Nanobody replacements against the RGS domain of mouse G protein-coupled receptor kinase 3

The binder covered a mostly helical surface on the RGS domain of mouse G protein-coupled receptor kinase 3. There, a hydrophobic patch of methionine and leucine lay among charged and polar side chains, beside a connecting loop.

Target sequence: TFDKIFNQKIGFLLFKDFCLNEIGEAVPQVKFYEEIKEYEKLDNEEDRLRRSRQMYDAYIMRELLSSTHQFSKQAVEHVQSHLSKKQVTATLFQPYIEEICESLRGDIFQKFMESDKFTRFC

Starting nanobody sequence: QLQLVESGGGLVQAGGSLRLSCTASGSTTLMGWFRQGPGKEREFVASINPILDSTYYADSVKGRFTISRDNAKNTLYLQMNSLKSEDTAVYYCAAISTSDPVLRFNHWGKGTRVTVSS

Predicted structure:
């Protein structure tokens, strides 16, 4: 269901389009998830360092500076600690993947399954 | 108890400059500058990443304001140039404490008033 659809390229793209263009919800979460998946494909430390800094600024710092608070202290501290030590492995953002998927699995995914976009996919 | 003390506010002509300072009495995860203009909601102005030194600015102040810090003095600075009447506000220093259970700006200074005259 969620995992099966979300792990298929076409399923994810339809879900992303639904979030961005039909309901306007979870836009930062879906965009961050997609960028984390692209980050995991990087094959050298220089690219991972550059990209992780950009992603930290665009998503993590922006949330810390806002009045919204979607991610746990544990996830933020994990990334901060590893960045301070320049430990930029492919799995750097794994706690965020886990929290994003948990947040999307509920109400938003249910709305997607009830949408025309999901019906046409199936 | 984390204390934040701002200074450097005042009256200045449009086009002029001011430098704000904020000294923290203890350890912080993140510090930043916010402001509240007359009849407006409090808004973010600038912050600096304590690990990477990258800087973040509201669009309305980019290119005119510069944030910096001095870790030895535990002090955050905001250099404000090319000031406009729209910059008139009470400027607040705020911090996220390492001891808080949730990472949010829960610590605020009393603010320093900046007035930009025409």
């Amino acid at each position: 269901t969620f995992d099966k659809i979300f792990n298929q390229k076409i399923g994810f793209l339809l879900f992303k389009d639904f979030c961005l263009n039909e309901i306007g919800e979870a836009v930062p979460q879906v965009k961050f998830y997609e960028e984390i998946k692209e980050y995991e494909k990087l094959d050298n430390e220089e690219d991972r360092l550059r990209r992780s800094r950009q992603m930290y600024d665009a998503y993590i710092m922006r949330e810390l500076l806002s009045s919204t608070h979607q991610f746990s202290k544990q996830a933020v501290e994990h990334v901060q600690s590893h960045l301070s030590k320049k430990q930029v492995t492919a799995t750097l953002f794994q706690p965020y993947i886990e929290e994003i998927c948990e947040s999307l699995r509920g109400d938003i995914f249910q709305k997607f399954m009830e949408s025309d976009k999901f019906t046409r996919f199936c | 108890q984390l204390q934040l003390v701002e200074s450097g506010g005042g009256l200045v002509q449009a086009g002029g400059s001011l430098r704000l300072s904020c000294t923290a009495s203890g350890s912080t995860t993140l510090m930043g500058w916010f402001r509240q203009g007359p009849g407006k909601e409090r808004e973010f102005v600038a912050s600096i990443n304590p690990i990477l030194d990258s800087t973040y600015y509201a669009d309305s102040v980019k290119g005119r304001f510069t944030i910096s810090r001095d870790n030895a003095k535990n002090t955050l600075y905001l250099q404000m140039n090319s000031l406009k009447s729209e910059d008139t506000a009470v400027y607040y220093c705020a911090a996220i404490s390492t001891s808080d259970p949730v990472l949010r700006f829960n610590h605020w200074g009393k603010g320093t008033r900046v007035t930009v005259s025409s």

Residues were numbered sequentially along each chain, without an antibody numbering scheme. The structures and binding effects, however plausible, were computed and not measured. Each mutant was made from the running best, initially the starting nanobody.

1. The first mutant combined Asn49→Trp and Ser54→His. Asn49 had grazed target Tyr56, Asp57 and Met61, and Ser54 had hydrogen-bonded to Asp57. Through these replacements the binder was modified, and its predicted affinity fell. No reliable pose emerged. The larger rings may have crowded the surface around Asp57, though neither was tested alone.

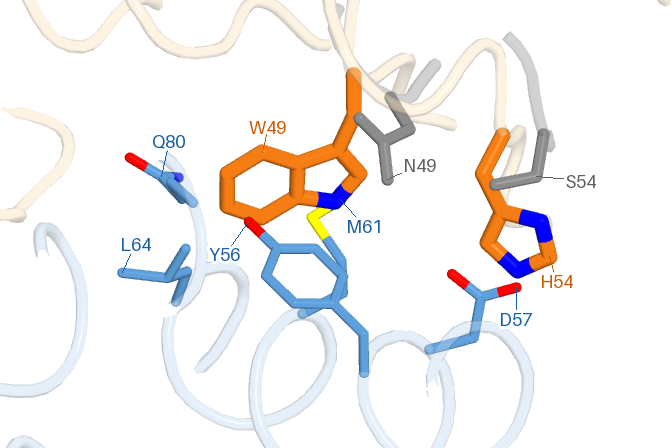
Asn49→Trp and Ser54→His overlaid on the earlier pose, with old side chains gray, new ones orange, and target residues including Tyr56, Asp57 and Met61 blue. Dashes in these pictures mark polar contacts in a single prediction; some don't hold up in repeat predictions, and the text doesn't count them.

2. Tyr56→Arg came with Arg104→Trp. Binder Tyr56 had hydrogen-bonded to target Asp57 and lain against Asp57, Met61 and Leu65, while Arg104 had skimmed target His69. Modelled engagement of the target waned sharply, and the binder could not be placed with confidence. Arginine can pair with aspartate, but it probably substituted poorly for a ring resting on hydrophobic residues.

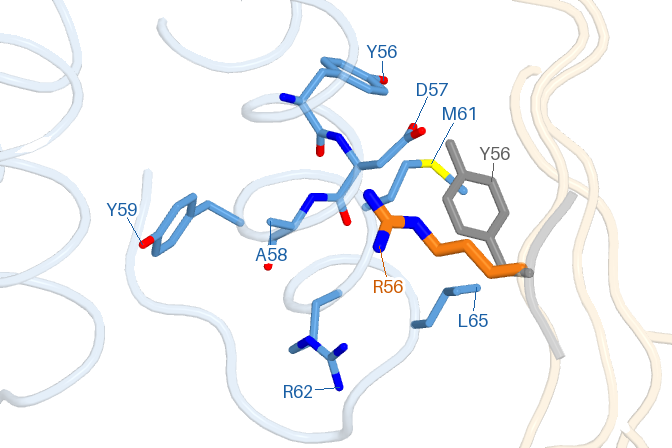
Binder Tyr56→Arg overlaid on the earlier pose, near target Asp57, Met61, Arg62 and Leu65.

3. Tyr56→Val was paired with Leu103→Gln. The tyrosine had spanned target Asp57, Met61 and Leu65. Leu103 had rested on target Leu64, Lys73 and Val76, with a backbone hydrogen bond to His69. Per the model, the pair probably impaired recognition. No dependable pose remained, perhaps because both replacements reduced the nonpolar surface available for packing.

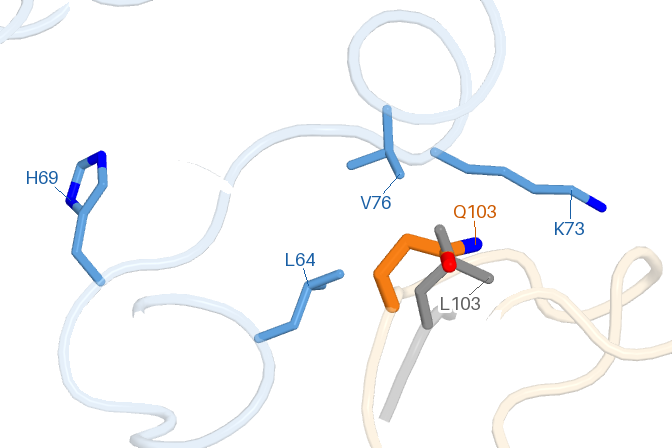
Leu103→Gln beside target Leu64, His69, Lys73 and Val76.

4. This mutant carried Leu30→Gln and Ile51→His. Leu30 had covered target Met61, Leu64 and Leu65, and Ile51 had met target Gln80 and Ser84. With the binder so modified, its predicted affinity fell steeply. Its placement was uncertain, but burying a polar amide against the hydrophobic patch was a plausible cost.

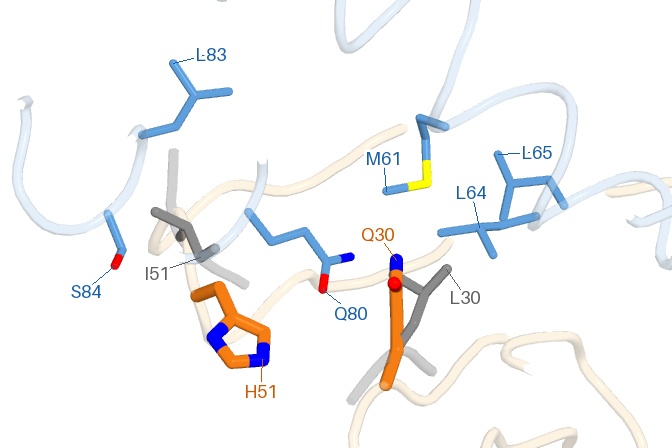
Leu30→Gln and Ile51→His with target Met61, Leu64, Leu65, Gln80 and Ser84.

5. Ile51→His was next combined with Tyr56→Asn. The isoleucine had touched target Gln80 and Ser84, and the tyrosine Asp57, Met61 and Leu65. Computed engagement by this mutant waned, and no convincing pose was found. Asparagine was probably too short to stand in for tyrosine, although the histidine may have contributed.

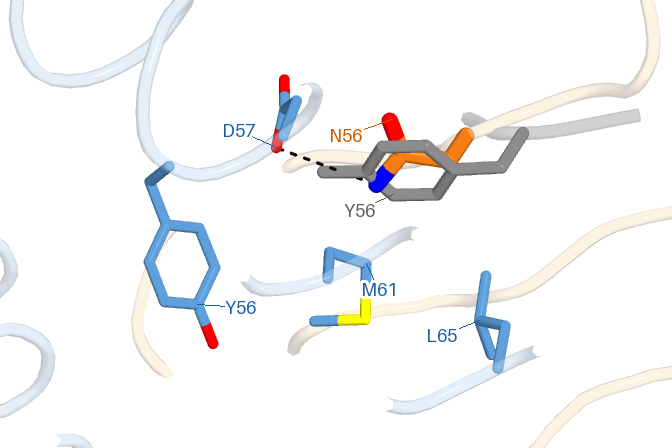
Binder Tyr56→Asn with target Tyr56, Asp57, Met61 and Leu65.

6. Leu30→Val accompanied Asn49→Phe. Leu30 had sat on target Met61, Leu64 and Leu65, while Asn49 had only brushed target Tyr56, Asp57 and Met61. According to the model, these replacements probably impaired recognition. The new contacts could not be assigned. Valine may have fallen short of the patch, or a ring may have been too bulky at position 49.

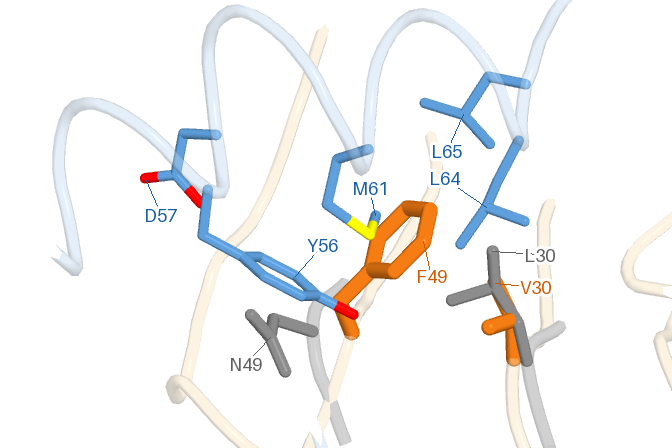
Asn49→Phe and Leu30→Val overlaid on the earlier pose, with target Tyr56, Asp57, Met61, Leu64 and Leu65.

7. Pro50→Phe changed a residue that had no stable contact with the target. Through this replacement the binder's predicted affinity rose, and the mutant became the running best. Phe50 made no stable contact either, but binder Asn49 gained hydrogen bonds to target Tyr56 and Gln80, and binder Leu52 settled against that tyrosine. Binder Ile96 and Leu103 lost their packing against target Leu64. Removing proline's backbone constraint may have let its neighbours fit better.

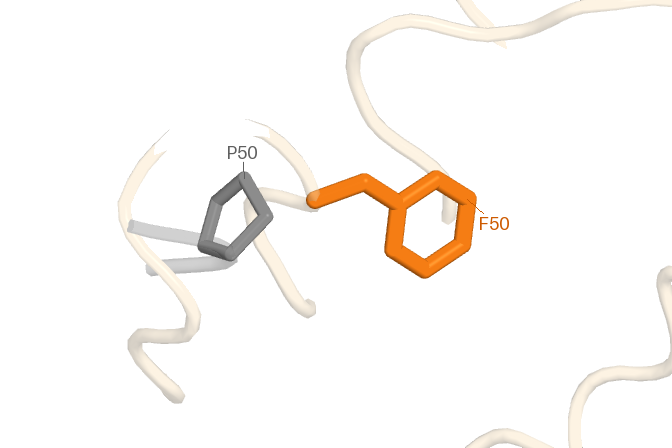
Pro50→Phe, with no target residue near enough to be drawn.

8. Ser97→Gly was made with Leu103→Pro. Ser97 had lacked a persistent contact, while Leu103 had lain against target Lys73 and Val76 with a backbone hydrogen bond to His69. Modelled engagement intensified, and both replacements entered the running best. Pro103 gave up the hydrogen bond but nestled against target Leu64, Ser72, Lys73 and Val76. Its compact ring may have suited this site, with Gly97, still without a steady contact, perhaps easing the loop's bend.

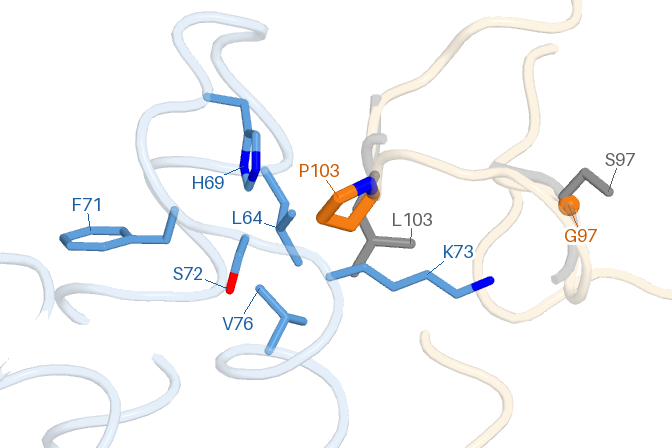
Leu103→Pro and Ser97→Gly with target Leu64, His69, Ser72, Lys73 and Val76.

9. Pro101→Ser altered a residue that had just reached target Lys73. Per the model, it probably left recognition intact, and the running best was unchanged. Serine touched Lys73 just as lightly, suggesting that this peripheral position depended little on proline.

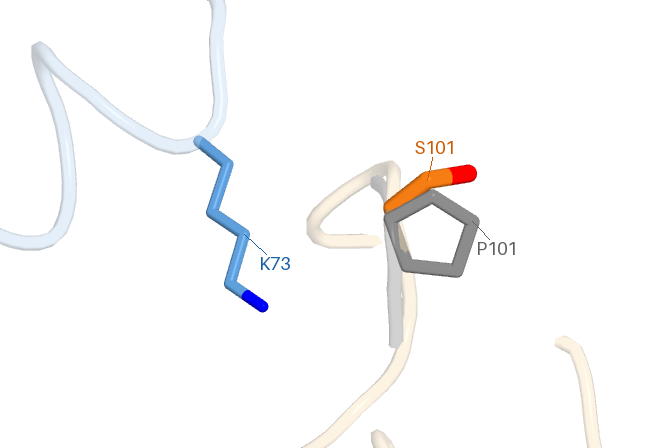
Pro101→Ser beside target Lys73.

10. Pro103→Gly was joined by Phe105→Tyr. Pro103 had contacted target Leu64, Ser72, Lys73 and Val76, and Phe105 had leaned on target Leu65. The binder modified in this way showed a large fall in predicted affinity and had no trustworthy pose. Glycine presumably sacrificed packing and rigidity, while tyrosine may have brought a hydroxyl into nonpolar surroundings.

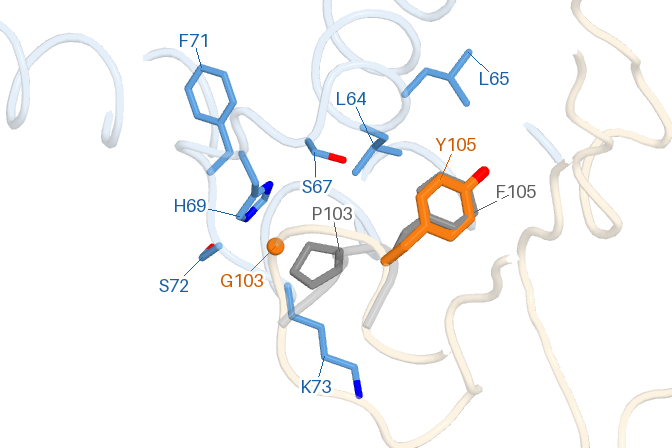
Pro103→Gly and Phe105→Tyr overlaid on the earlier pose, near target Leu64, Leu65, Ser72 and Lys73.

11. Pro103→Gln alone replaced the ring seated against target Leu64, Ser72, Lys73 and Val76. Computed engagement waned. Gln103 made a backbone hydrogen bond with target His69 and bonded to the backbone of Phe71, but kept packing only against Ser72 and Lys73. Binder Val102 picked up target Val76, while binder Thr98 and Asp100 lost their backbone hydrogen bonds to Lys73. Proline had probably held the loop in a shape that supported those bonds.

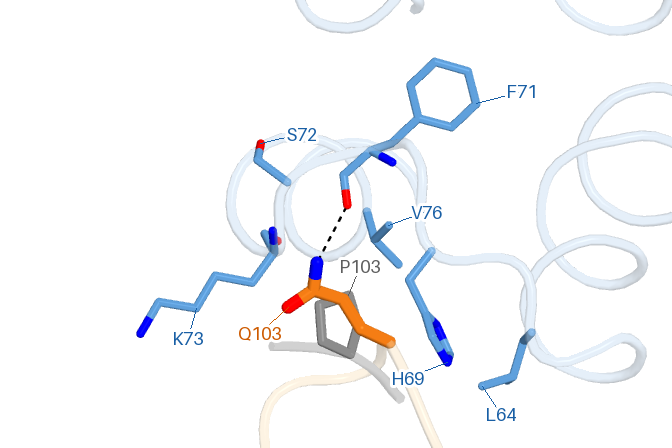
Pro103→Gln with target Leu64, His69, Phe71, Ser72, Lys73 and Val76.

12. Ser99→Thr was combined with Phe105→Tyr. Ser99 had grazed target Lys73, and Phe105 had rested on target Leu65. In the model, the pair probably impaired recognition severely. Thr99 still grazed Lys73, Tyr105 met both Leu64 and Leu65, and binder Ile96 regained Leu64. These contacts did not explain the loss, though stripping water from the new hydroxyl was a possible cost.

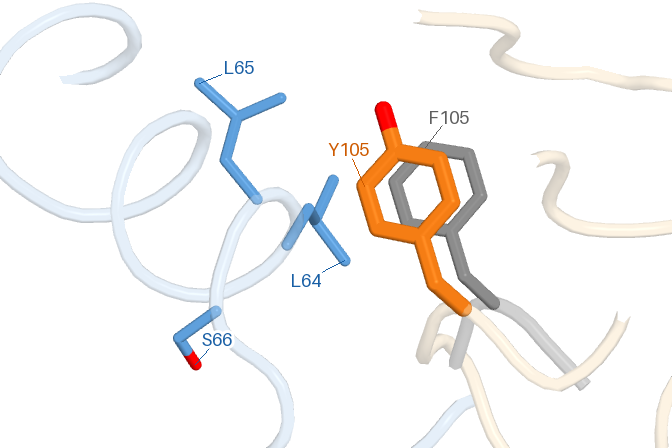
Phe105→Tyr beside target Leu64, Leu65 and Ser66.

13. Ile51→Leu came with Tyr56→Phe. Ile51 had touched target Gln80, and binder Tyr56 had bonded to target Asp57 while covering Asp57, Met61 and Leu65. Through these replacements, predicted affinity dropped greatly. Leu51 reached target Gln80 and Ser84, whereas Phe56 kept Met61 and Leu65 but lost Asp57 entirely. The missing hydroxyl was the likelier cause, although it was not isolated.

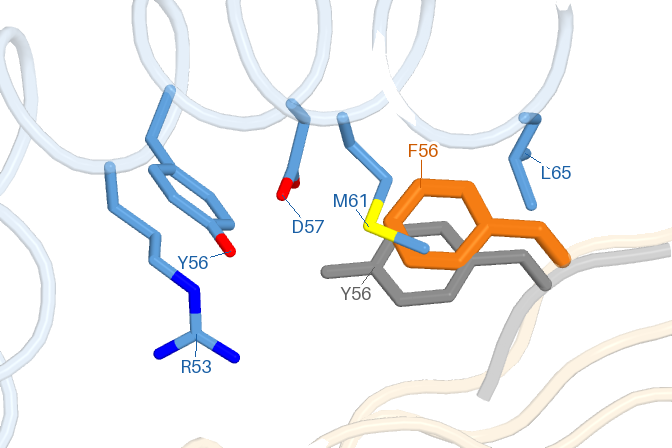
Binder Tyr56→Phe with target Arg53, Asp57, Met61 and Leu65.

14. Met31→Ile was paired with Asn49→Leu. Met31 had made no lasting contact, and Asn49 had hydrogen-bonded to target Tyr56 and Gln80. Modelled engagement intensified, and this mutant became the running best. Leu49 traded those bonds for packing against target Tyr56 and Met61. Binder Ile51 regained target Ser84, and binder Tyr56 added a hydrogen bond to target Arg53. Leucine probably extended the hydrophobic contact without aromatic bulk; Ile31 had no steady contact but may have helped indirectly.

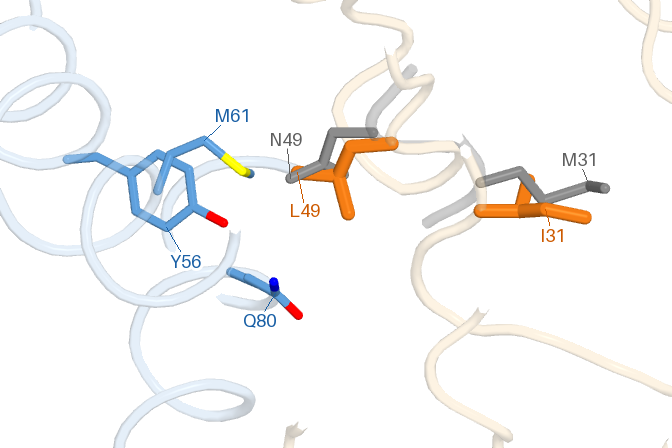
Asn49→Leu and Met31→Ile with target Tyr56, Met61 and Gln80.

15. Asp100→Gly accompanied Phe105→Val. Asp100 had formed a backbone hydrogen bond with target Lys73, and Phe105 had covered target Leu65. Per the model, recognition was probably much impaired, and no reliable pose was obtained. Valine may have been too short to reach Leu65, while glycine could have loosened the loop and removed a helpful charge near the lysine.

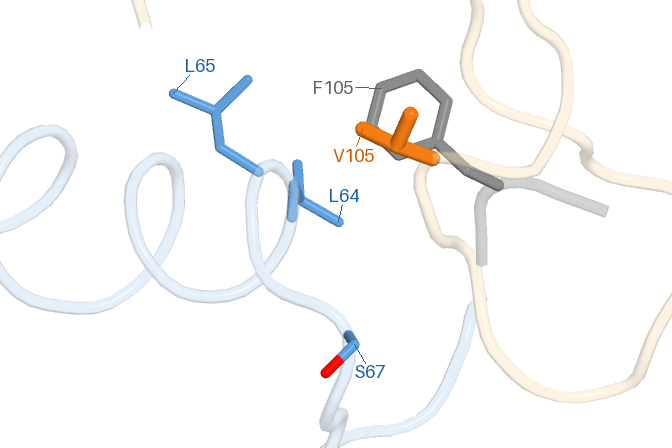
Phe105→Val beside target Leu64, Leu65 and Ser67.

16. This mutant carried Phe50→Gly and Arg104→Lys. Phe50 had held no stable contact, and Arg104 had only skimmed target Ser67. With these modifications, the binder's predicted affinity fell sharply and its placement became uncertain. The old contacts offered little explanation, but glycine may have left the segment around position 50 too flexible.

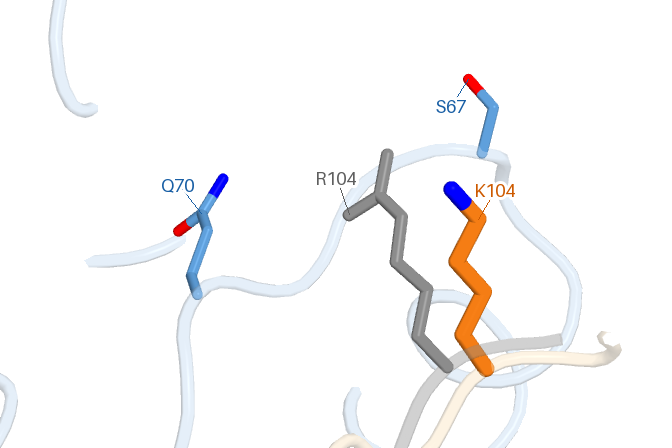
Arg104→Lys near target Ser67 and Gln70.

17. Leu30→Ile was made with Ile51→Met. Leu30 had lain against target Met61 and Leu64, and Ile51 against target Gln80 and Ser84. Computed engagement waned. Met51 added target Ser81, but Ile30 kept only Met61, and binder Tyr56 lost target Leu65. Thinner coverage of the hydrophobic patch apparently outweighed the extra contact at the polar edge.

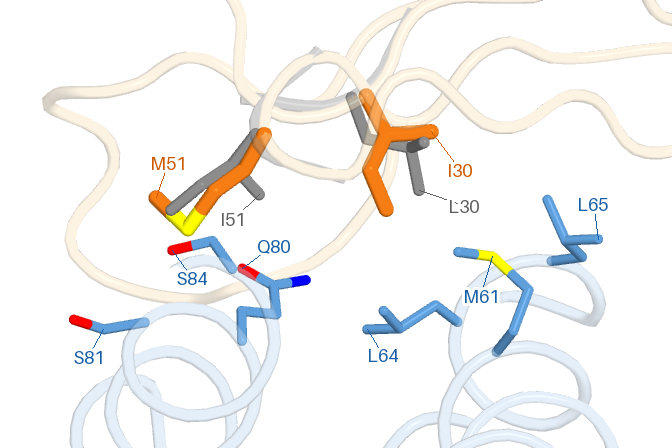
Ile51→Met and Leu30→Ile with target Met61, Leu64, Leu65, Gln80, Ser81 and Ser84.

18. Tyr56→Asn was combined with Thr98→Leu. Binder Tyr56 had hydrogen-bonded to target Arg53 and Asp57 and rested on Asp57, Met61 and Leu65. Thr98 had made a backbone hydrogen bond with target Lys73. By the model's account, the pair probably impaired recognition greatly. Leu98 preserved the backbone bond, whereas Asn56 retained only Leu65, pointing to the lost tyrosine as the likely cause.

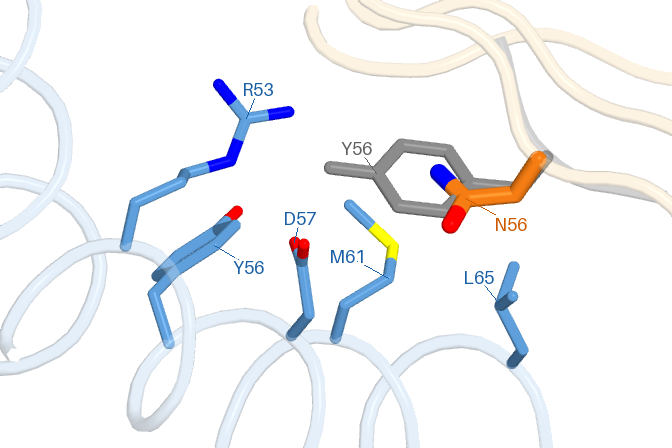
Binder Tyr56→Asn with target Arg53, Asp57, Met61 and Leu65.

The overall best was mutant 14, which carried Met31→Ile, Asn49→Leu, Pro50→Phe, Ser97→Gly and Leu103→Pro. It was predicted to bind far better than the starting nanobody, and its interface was modelled with moderate confidence.

Final sequence: QLQLVESGGGLVQAGGSLRLSCTASGSTTLIGWFRQGPGKEREFVASILFILDSTYYADSVKGRFTISRDNAKNTLYLQMNSLKSEDTAVYYCAAIGTSDPVPRFNHWGKGTRVTVSS

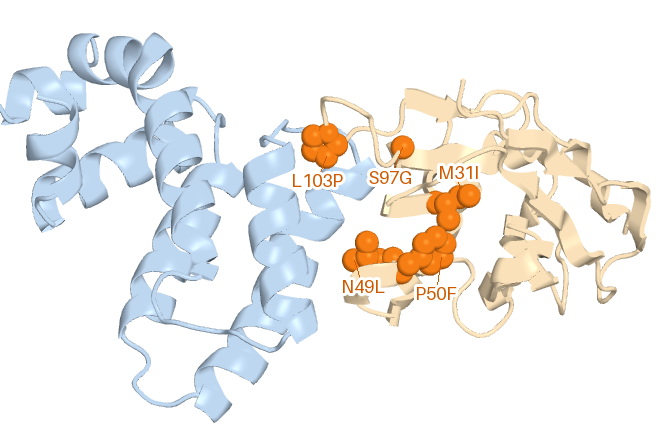
The whole final complex, with the target pale blue, the binder pale orange, and side chains that differ from the start as orange spheres.

The predictions favored hydrophobic cover over target Met61, Leu64 and Leu65, supplied by binder Leu30, Phe44, Leu49 and Phe105. At binder position 56 they favored tyrosine, whose ring could join that cover while its hydroxyl reached target Arg53 and Asp57. Binder Ser54 also bonded to Arg53, and the aliphatic Ile51 and Leu52 extended the interface toward target Gln80, Leu83 and Ser84.

Loop shape appeared to matter too. The predictions preferred phenylalanine to proline at binder position 50, despite its lack of steady contact. They favored proline at 103, introduced with Gly97, alongside backbone hydrogen bonds from binder Thr98 and Asp100 to target Lys73.

They disfavored glutamine at binder position 103 and every mutant that replaced binder Leu30, Ile51, Tyr56 or Phe105, even conservatively. Mutants with an aromatic ring at 49, or glycine at 50, 100 or 103, also fared worse. Apart from Gln103, these cautions came from paired replacements, so each residue's share remained uncertain.